Target: ferritin-like domain-containing protein from Mycobacterium florentinum

Target sequence: MHVLDRYRSIEGWNAEYLARWIDVTSDPGLRGGLRTILRREQAHAAELESRLSELGGAQDAKISDGQREQSFEFYGSPDVRDLDKLASLVNIFREPEKLLGFVHGAVAGDHDDEQTRELLRTIIDDEMATIKWVRTAYEQRADGQANDG

Starting binder: SRPISPMMVMILHLFDGLTADDVTKGFVSSLKQNHGKDVSEKDLKKIFSLASDVMDALDDFRADLDDIKKEQKVLDAMYDFIDFLEKIANSN

A model of the two together, with the target as the first chain:
């Protein structure tokens, strides 16, 4: 129950900083991909809200104001390169897909409710697709960065 | 100060309020259901120890979010745990 509420708050927050990034990026290919990811994050938040309502669960979890503010300042800044924003999502973790799978296993595997298990499985599959897309977007732009002296 | 990556924020947030026992029970059940592995008493103690290390590292990092070394200790503890789980899941 509390795990669903925490997931709900994370998906909502993801949509918030992504919206700010979309507003400042000048890269149309990146903007298009970020819009697709944003819509999925919003859909996941709505699905989690609906499931919490069905289960009678509270919707009280929030990402801290400090963490939200830091993300908005970084991803919403026109002075931070898209490459640096992409790197912060994937490049500081050696194997981010394994970490995401581990996090899901630690929090989702203890639910007895099959409907909730299936919802979380769908969200994780989408998050894996998001990580793969972001890694590809990073690699494509890192390869295209040339600093010839 | 640098922003904490969204994946690390997610980890801090989702694990808040979990116990090492909660994490242990989840993975023992997953190993049985998804990999057909019954966990020995020795492996159970190791899983609980690894889960405890992750939770302790998270508590330390949560108290000092600017400390890159504490962030790395969280990642190291999680990868140690992942490595052990994969070893069990892939054993014959």
């Amino acid at each position: 129950m509390h795990v669903l509420d925490r997931y709900r708050s994370i998906e909502g927050w993801n949509a918030e900083y992504l919206a700010r990034w979309i507003d400042v990026t000048s890269d149309p290919g990146l903007r298009g991909g970020l819009r697709t990811i944003l819509r999925r994050e919003q859909a996941h938040a709505a699905e989690l809200e609906s499931r919490l309502s069905e289960l009678g669960g509270a919707q009280d979890a929030k990402i801290s104001d400090g963490q939200r503010e830091q993300s908005f300042e970084f991803y919403g800044s026109p002075d931070v390169r898209d490459l640096d924003k992409l790197a912060s999502l994937v490049n500081i973790f050696r194997e981010p897909e394994k970490l995401l799978g581990f996090v899901h296993g630690a929090v989702a595997g203890d639910h007895d409710d099959e409907q909730t298990r299936e919802l979380l499985r769908t969200i994780i599959d989408d998050e894996m697709a998001t990580i793969k897309w972001v890694r590809t977007a990073y690699e494509q732009r890192a390869d295209g960065q040339a600093n010839d002296g | 100060s640098r922003p904490i990556s969204p994946m690390m924020v997610m980890i801090l947030h989702l694990f808040d309020g979990l116990t090492a026992d909660d994490v242990t029970k989840g993975f023992v059940s997953s190993l049985k259901q998804n990999h057909g592995k019954d966990v020995s008493e020795k492996d159970l103690k190791k899983i609980f120890s690894l889960a405890s290390d992750v939770m302790d590292a998270l508590d330390d990092f949560r108290a000092d979010l600017d400390d890159i070394k504490k962030e790395q200790k969280v990642l190291d503890a999680m990868y140690d745990f992942i490595d052990f789980l994969e070893k069990i899941a892939n054993s014959n």

Every structure below was computed, and every effect on binding was judged from a prediction model's assessment of the interface rather than measured.

## Mutant 1: F15M, F81Y

F15M with F81Y was predicted to be tolerated, and the starting binder remained the reference, the best design so far. In binder helix 1, F15 had rested against target V103 and A106, whereas the flexible methionine reached target F102. Binder L14 picked up V103, possibly compensating. In helix 4, Y81 kept an aromatic ring against target F102.

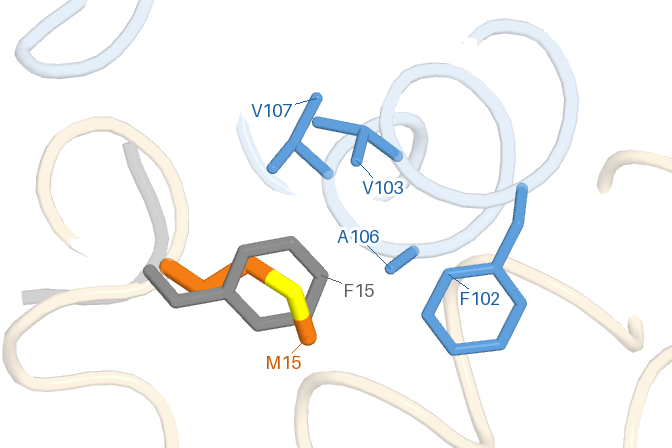
F15M beside target F102, V103, A106 and V107, with the old side chain gray, the new one orange and target residues blue. These views use one predicted model apiece and draw its polar contacts as dashes; the description keeps to bonds found in a majority of the models.

## Mutant 2: H13E, L75T

H13E and L75T left predicted affinity about the same and were not kept. The glutamate in helix 1 lost histidine's hydrogen bond to target S9, but made a backbone hydrogen bond to R6 and still lay against I10 and I63. In helix 4, the smaller T75 still reached target F93.

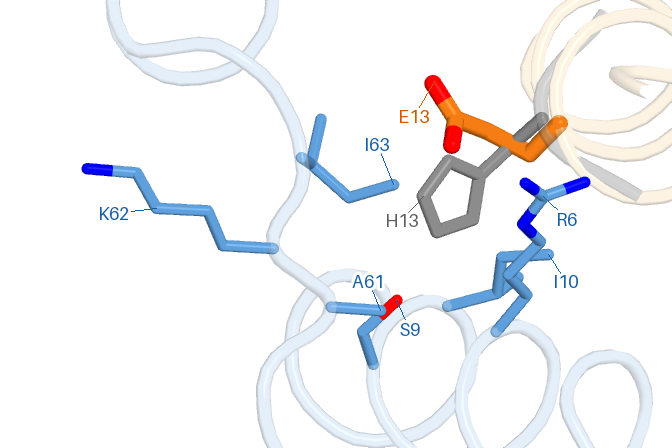
H13E among target R6, S9, I10 and I63.

## Mutant 3: R2Y, L18F

The loop mutations R2Y and L18F roughly matched the reference in silico and were set aside. Binder R2 had only grazed target Q70, while tyrosine lay against F74, D84, A87 and S88. Binder F18 met target V3, but binder M10 lost target L100. The added contacts brought no net predicted benefit.

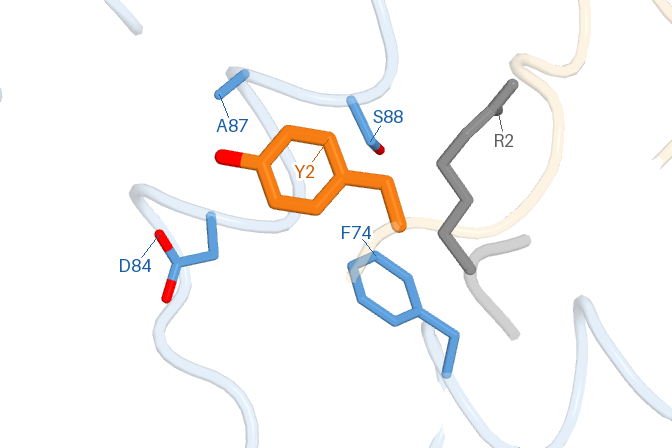
R2Y near target F74, D84, A87 and S88, with the old binder laid onto the new pose.

## Mutant 4: Q33L, E86D

Predicted affinity held steady with Q33L and E86D, so the reference stood. Binder position 33 stayed peripheral. In helix 4, the shorter aspartate preserved the salt bridge to target K98, which binder D83 also joined. Elsewhere, binder F15 lost target V103 and A106.

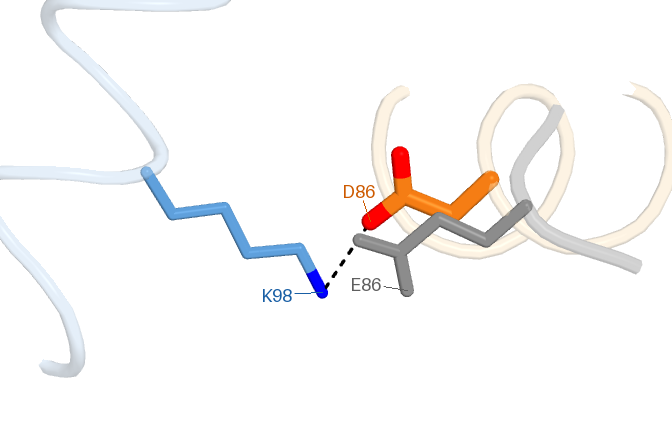
E86D beside target K98.

## Mutant 5: P3V, F81N

P3V with F81N increased predicted affinity and became the reference. Valine took over proline's contact with target F74 in the binder's N-terminal loop, and the small, polar N81 still touched target F102. The partners were unchanged, so the contacts did not explain the gain, and neither mutation could be credited alone.

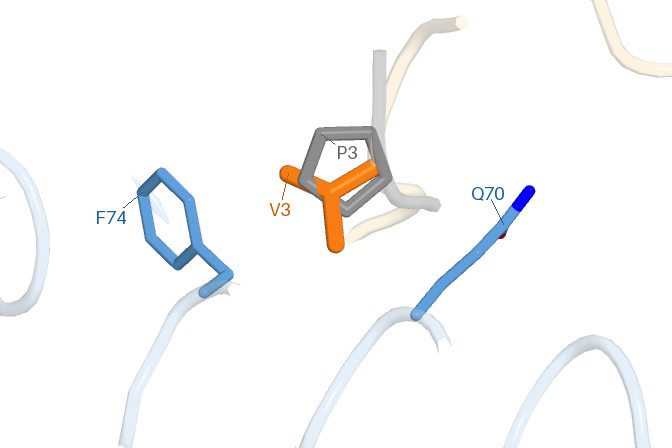
P3V near target Q70 and F74.

## Mutant 6: V23I

V23I was predicted to be neutral and was not carried forward. In helix 2, isoleucine's extra carbon turned a glancing contact with target A106 into a fuller one, and binder F15 gained target F102. A closer fit here apparently added little.

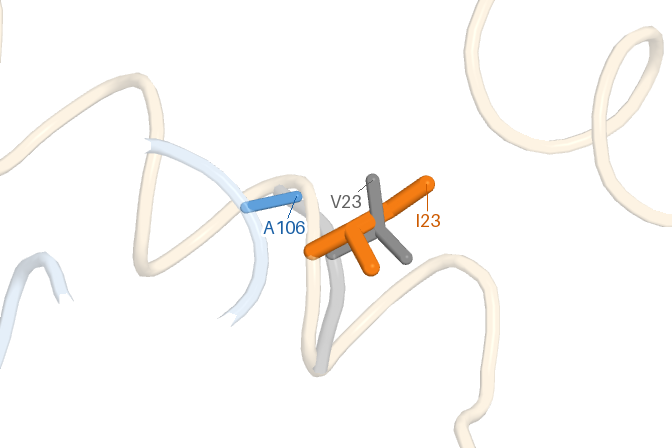
V23I beside target A106.

## Mutant 7: M10Q, F15M

Together, M10Q and F15M were tolerated in silico, leaving the reference unchanged. Binder M10 had touched target I10 and L100. Glutamine kept I10 and traded L100 for a hydrogen bond to E127, perhaps an even exchange. Binder M15 kept target V103 and swapped A106 for F102.

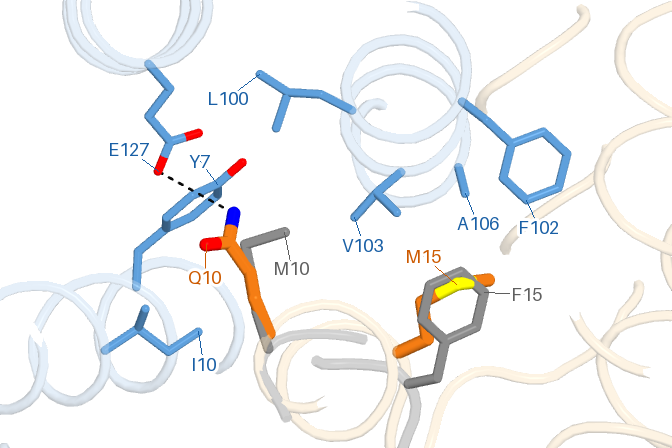
M10Q and F15M among target I10, L100, F102, V103, A106 and E127.

## Mutant 8: S30H, E41D

The S30H, E41D mutant outperformed the reference in silico and replaced it. Histidine in helix 2 only brushed target G105, as serine had, and neither acid at position 41 in helix 3 had a lasting target contact. Binder L14 and F15 both gained contact with target V107, so the benefit may have been indirect. Neither mutation was tested alone.

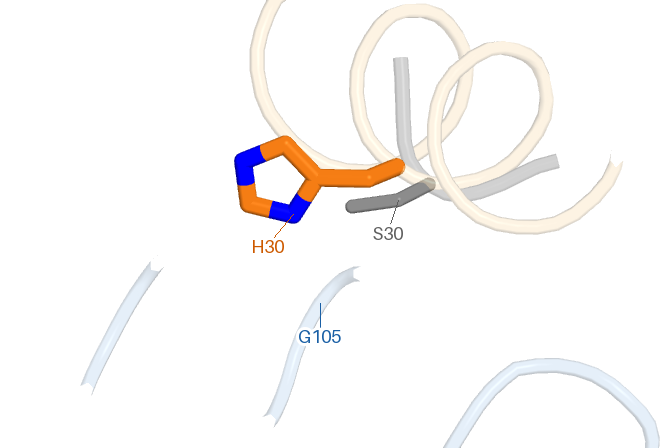
S30H near target G105.

## Mutant 9: V9M, E86R

Predicted affinity decreased with V9M and E86R, and both were dropped. In helix 1, V9 had fitted against target W13, I63 and Q67, and the longer methionine lost I63. Binder R86 replaced the salt bridge to target K98 with a nearby like charge. Repulsion was a plausible cause, although the altered fit at position 9 may also have mattered.

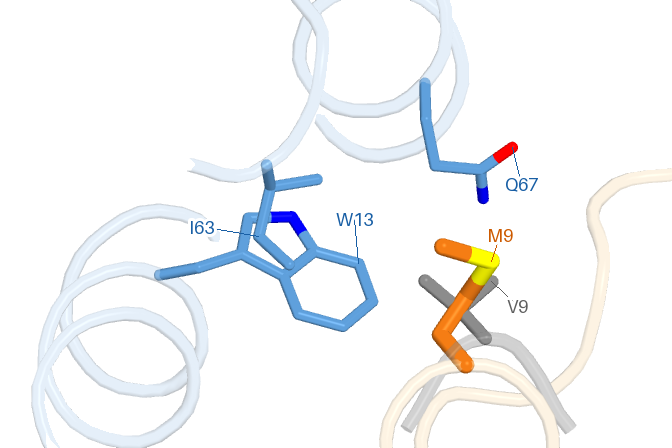
V9M beside target W13, I63 and Q67.

## Mutant 10: Q72M

Q72M was predicted to be damaging and was discarded. The glutamine in helix 4 had no persistent target partner, and methionine only skimmed target I92. The contacts did not account for the decline.

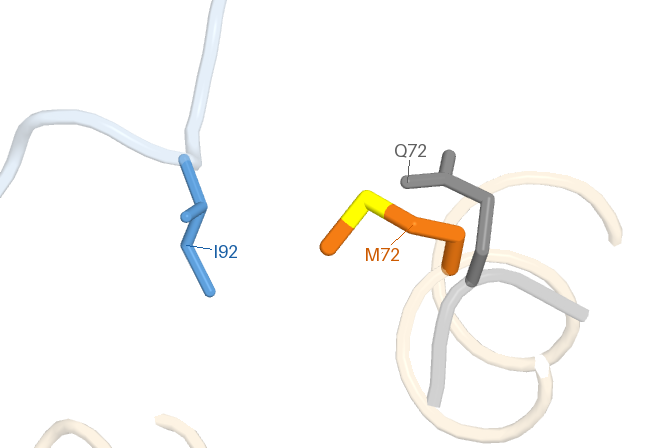
Q72M near target I92.

## Mutant 11: S5E, E86I

With S5E and E86I, the binder underperformed in silico, so the reference was retained. Binder loop residue S5 had hydrogen-bonded to the backbone of target S88 and touched F93, while the larger glutamate met I92 instead. Binder I86 still lay against target K98 but could not form a salt bridge. Either lost polar interaction could have contributed.

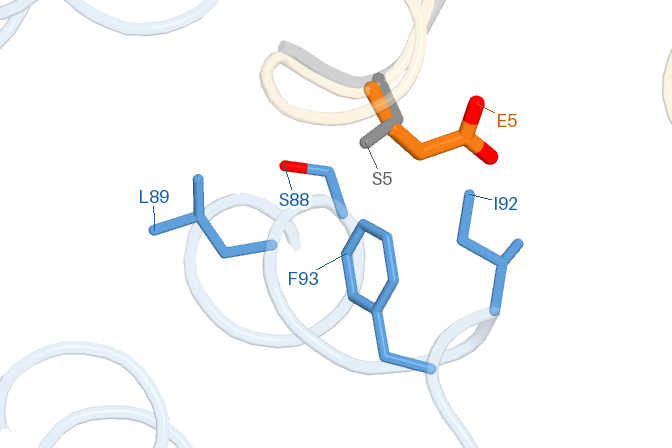
S5E among target S88, L89, I92 and F93.

## Mutant 12: F27L

F27L was predicted to be advantageous and was carried into the reference. Leucine in helix 2 kept target F102 and A106 while giving up G105. Binder M7 shifted from target L99 to L100, binder M10 gained target H104, and binder S29 gained target D110. A smaller hydrophobic side chain may have let helices 1 and 2 settle better against the target.

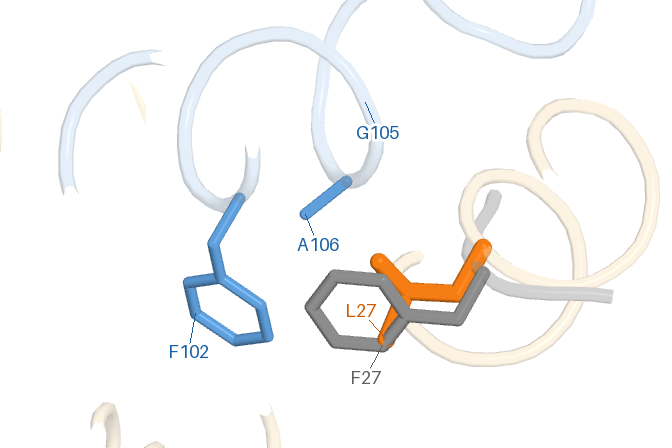
F27L beside target F102, G105 and A106.

## Mutant 13: L14S, L18P

L14S plus L18P made little difference to predicted affinity, and neither was kept. Serine in helix 1 preserved the backbone hydrogen bond to target R6 but shed leucine's nonpolar contacts with R6, Y7, I10 and V107. Binder position 18 moved from target V107 to R6. New contacts from binder M7, M10 and F15 may have offset the losses.

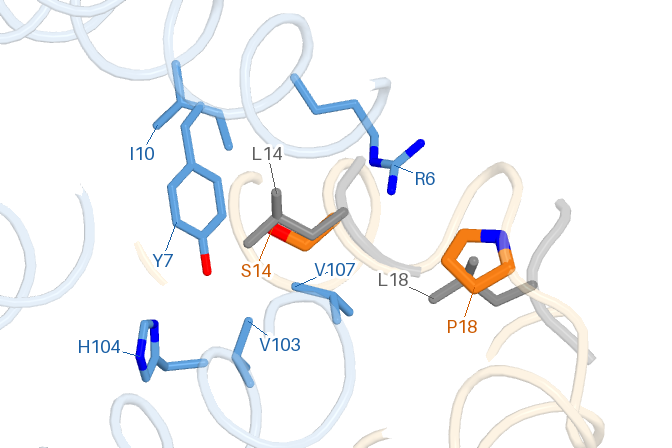
L14S and L18P near target R6, Y7, I10 and V107.

## Mutant 14: V3I, N81L

V3I and N81L lowered predicted affinity and were not adopted. Binder I3 added target Y75 to the existing F74 contact, and L81 touched target F102 as asparagine had. Binder D83 gained a salt bridge to target R94, while binder S29 lost target D110. These contacts gave no clear reason for the decrease.

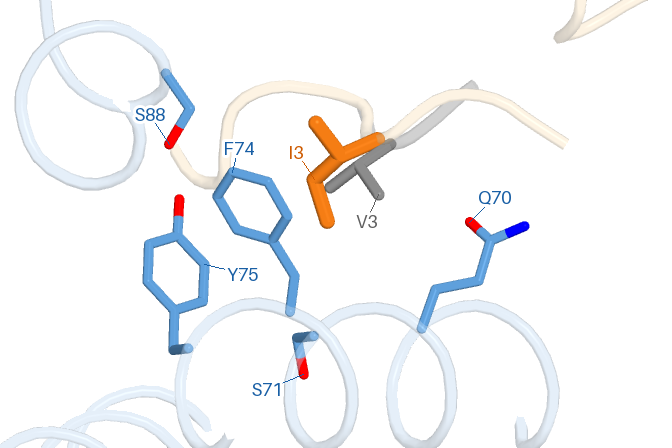
V3I near target Q70, F74 and Y75.

## Mutant 15: H13V, L27E

The combination of H13V and L27E underperformed in silico and was left behind. Binder V13 still met target R6, I10 and I63 but lost the hydrogen bond to S9, and binder V9 lost target I63 and Q67. Binder E27 put a charge against nonpolar target F102 and A106. Because mutant 2 had tolerated losing the S9 bond, that charge was a likely contributor, though it was not isolated.

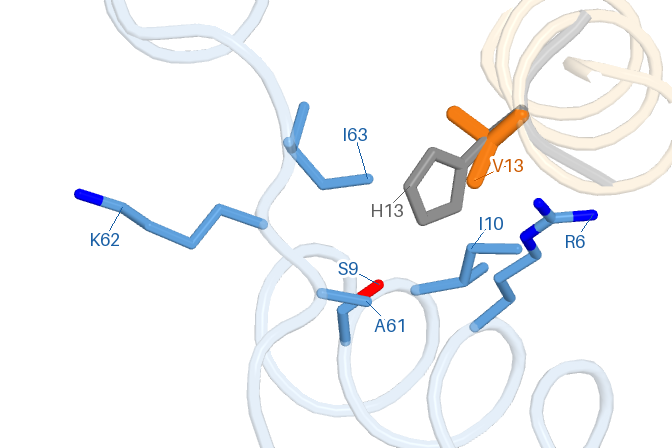
H13V among target R6, S9, I10 and I63.

## Mutant 16: L65I

No appreciable change in predicted affinity followed L65I, and the reference stood. This binder loop position went from a faint contact with target Q67 to no stable contact, consistent with a minor role.

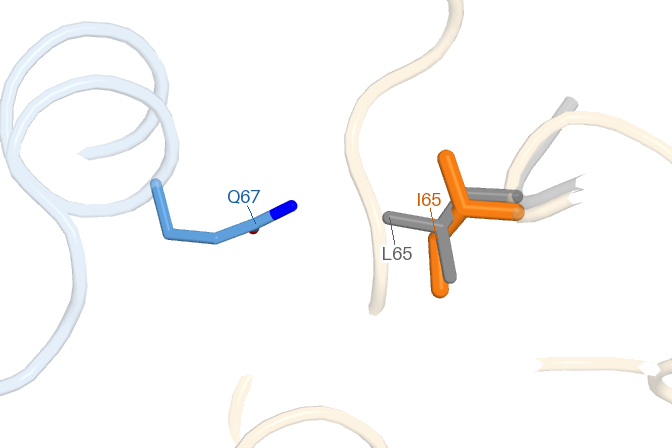
L65I near target Q67.

## Mutant 17: Q33L

On its own, Q33L was predicted to be tolerated and was not kept. Both side chains in helix 2 only grazed target G109 and R117, probably leaving leucine little surface to bury.

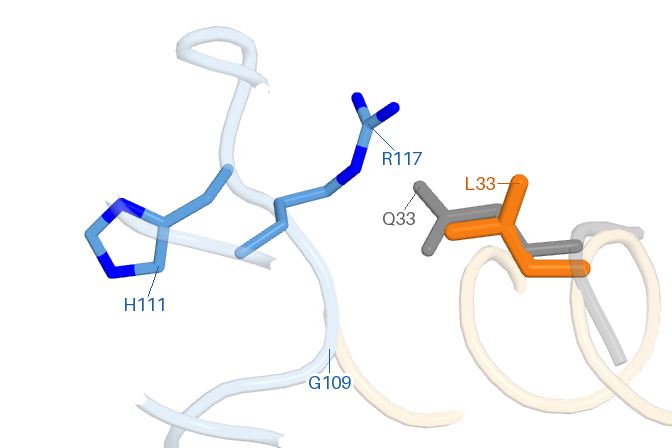
Q33L near target G109, H111 and R117.

## Final design

The best design was mutant 12, which carried P3V, F27L, S30H, E41D and F81N. It far outperformed the starting binder in silico, and its interface was predicted with confidence.

Final binder: SRVISPMMVMILHLFDGLTADDVTKGLVSHLKQNHGKDVSDKDLKKIFSLASDVMDALDDFRADLDDIKKEQKVLDAMYDNIDFLEKIANSN

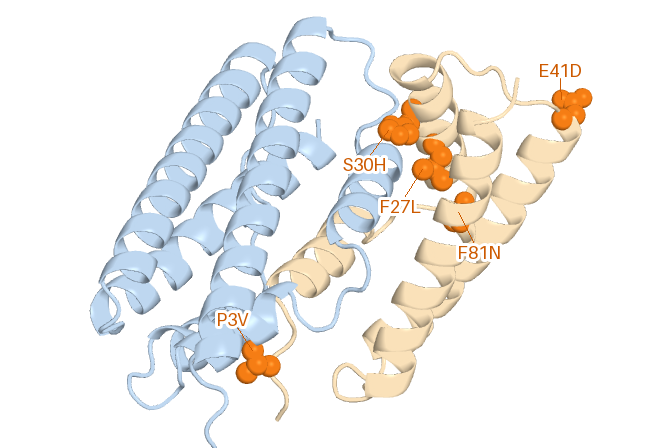
The final complex, with the target pale blue, the binder pale orange and side chains that differ from the start as orange spheres.

## What the predictions favored

The predictions favored a largely hydrophobic interface built on binder helix 1. Binder P6 and the compact V9 sat against the patch around target W13, while binder M7, M10, I11, L14 and F15 covered target I10 and the stretch from F93 to V107. Polar replacements at binder positions 10, 13 and 14 were tolerated in some paired mutants, without gain. Target F102 was surrounded by binder L27, M78, N81, I82 and L85. Leucine over phenylalanine at position 27 was the only improvement traced to a single mutation. Binder V3 and N81 were favored as a pair, as were H30 and D41.

Around this core, the predictions favored keeping a small hydrogen-bonding residue at binder position 5 and an acid at position 86, facing target K98. The changes to avoid were Q72M and, on the evidence of paired mutations, glutamate at binder position 5 or 27, methionine at 9, valine at 13, arginine or isoleucine at 86, and V3I with N81L. Extra hydrophobic contact at the rim was not by itself enough to raise predicted affinity.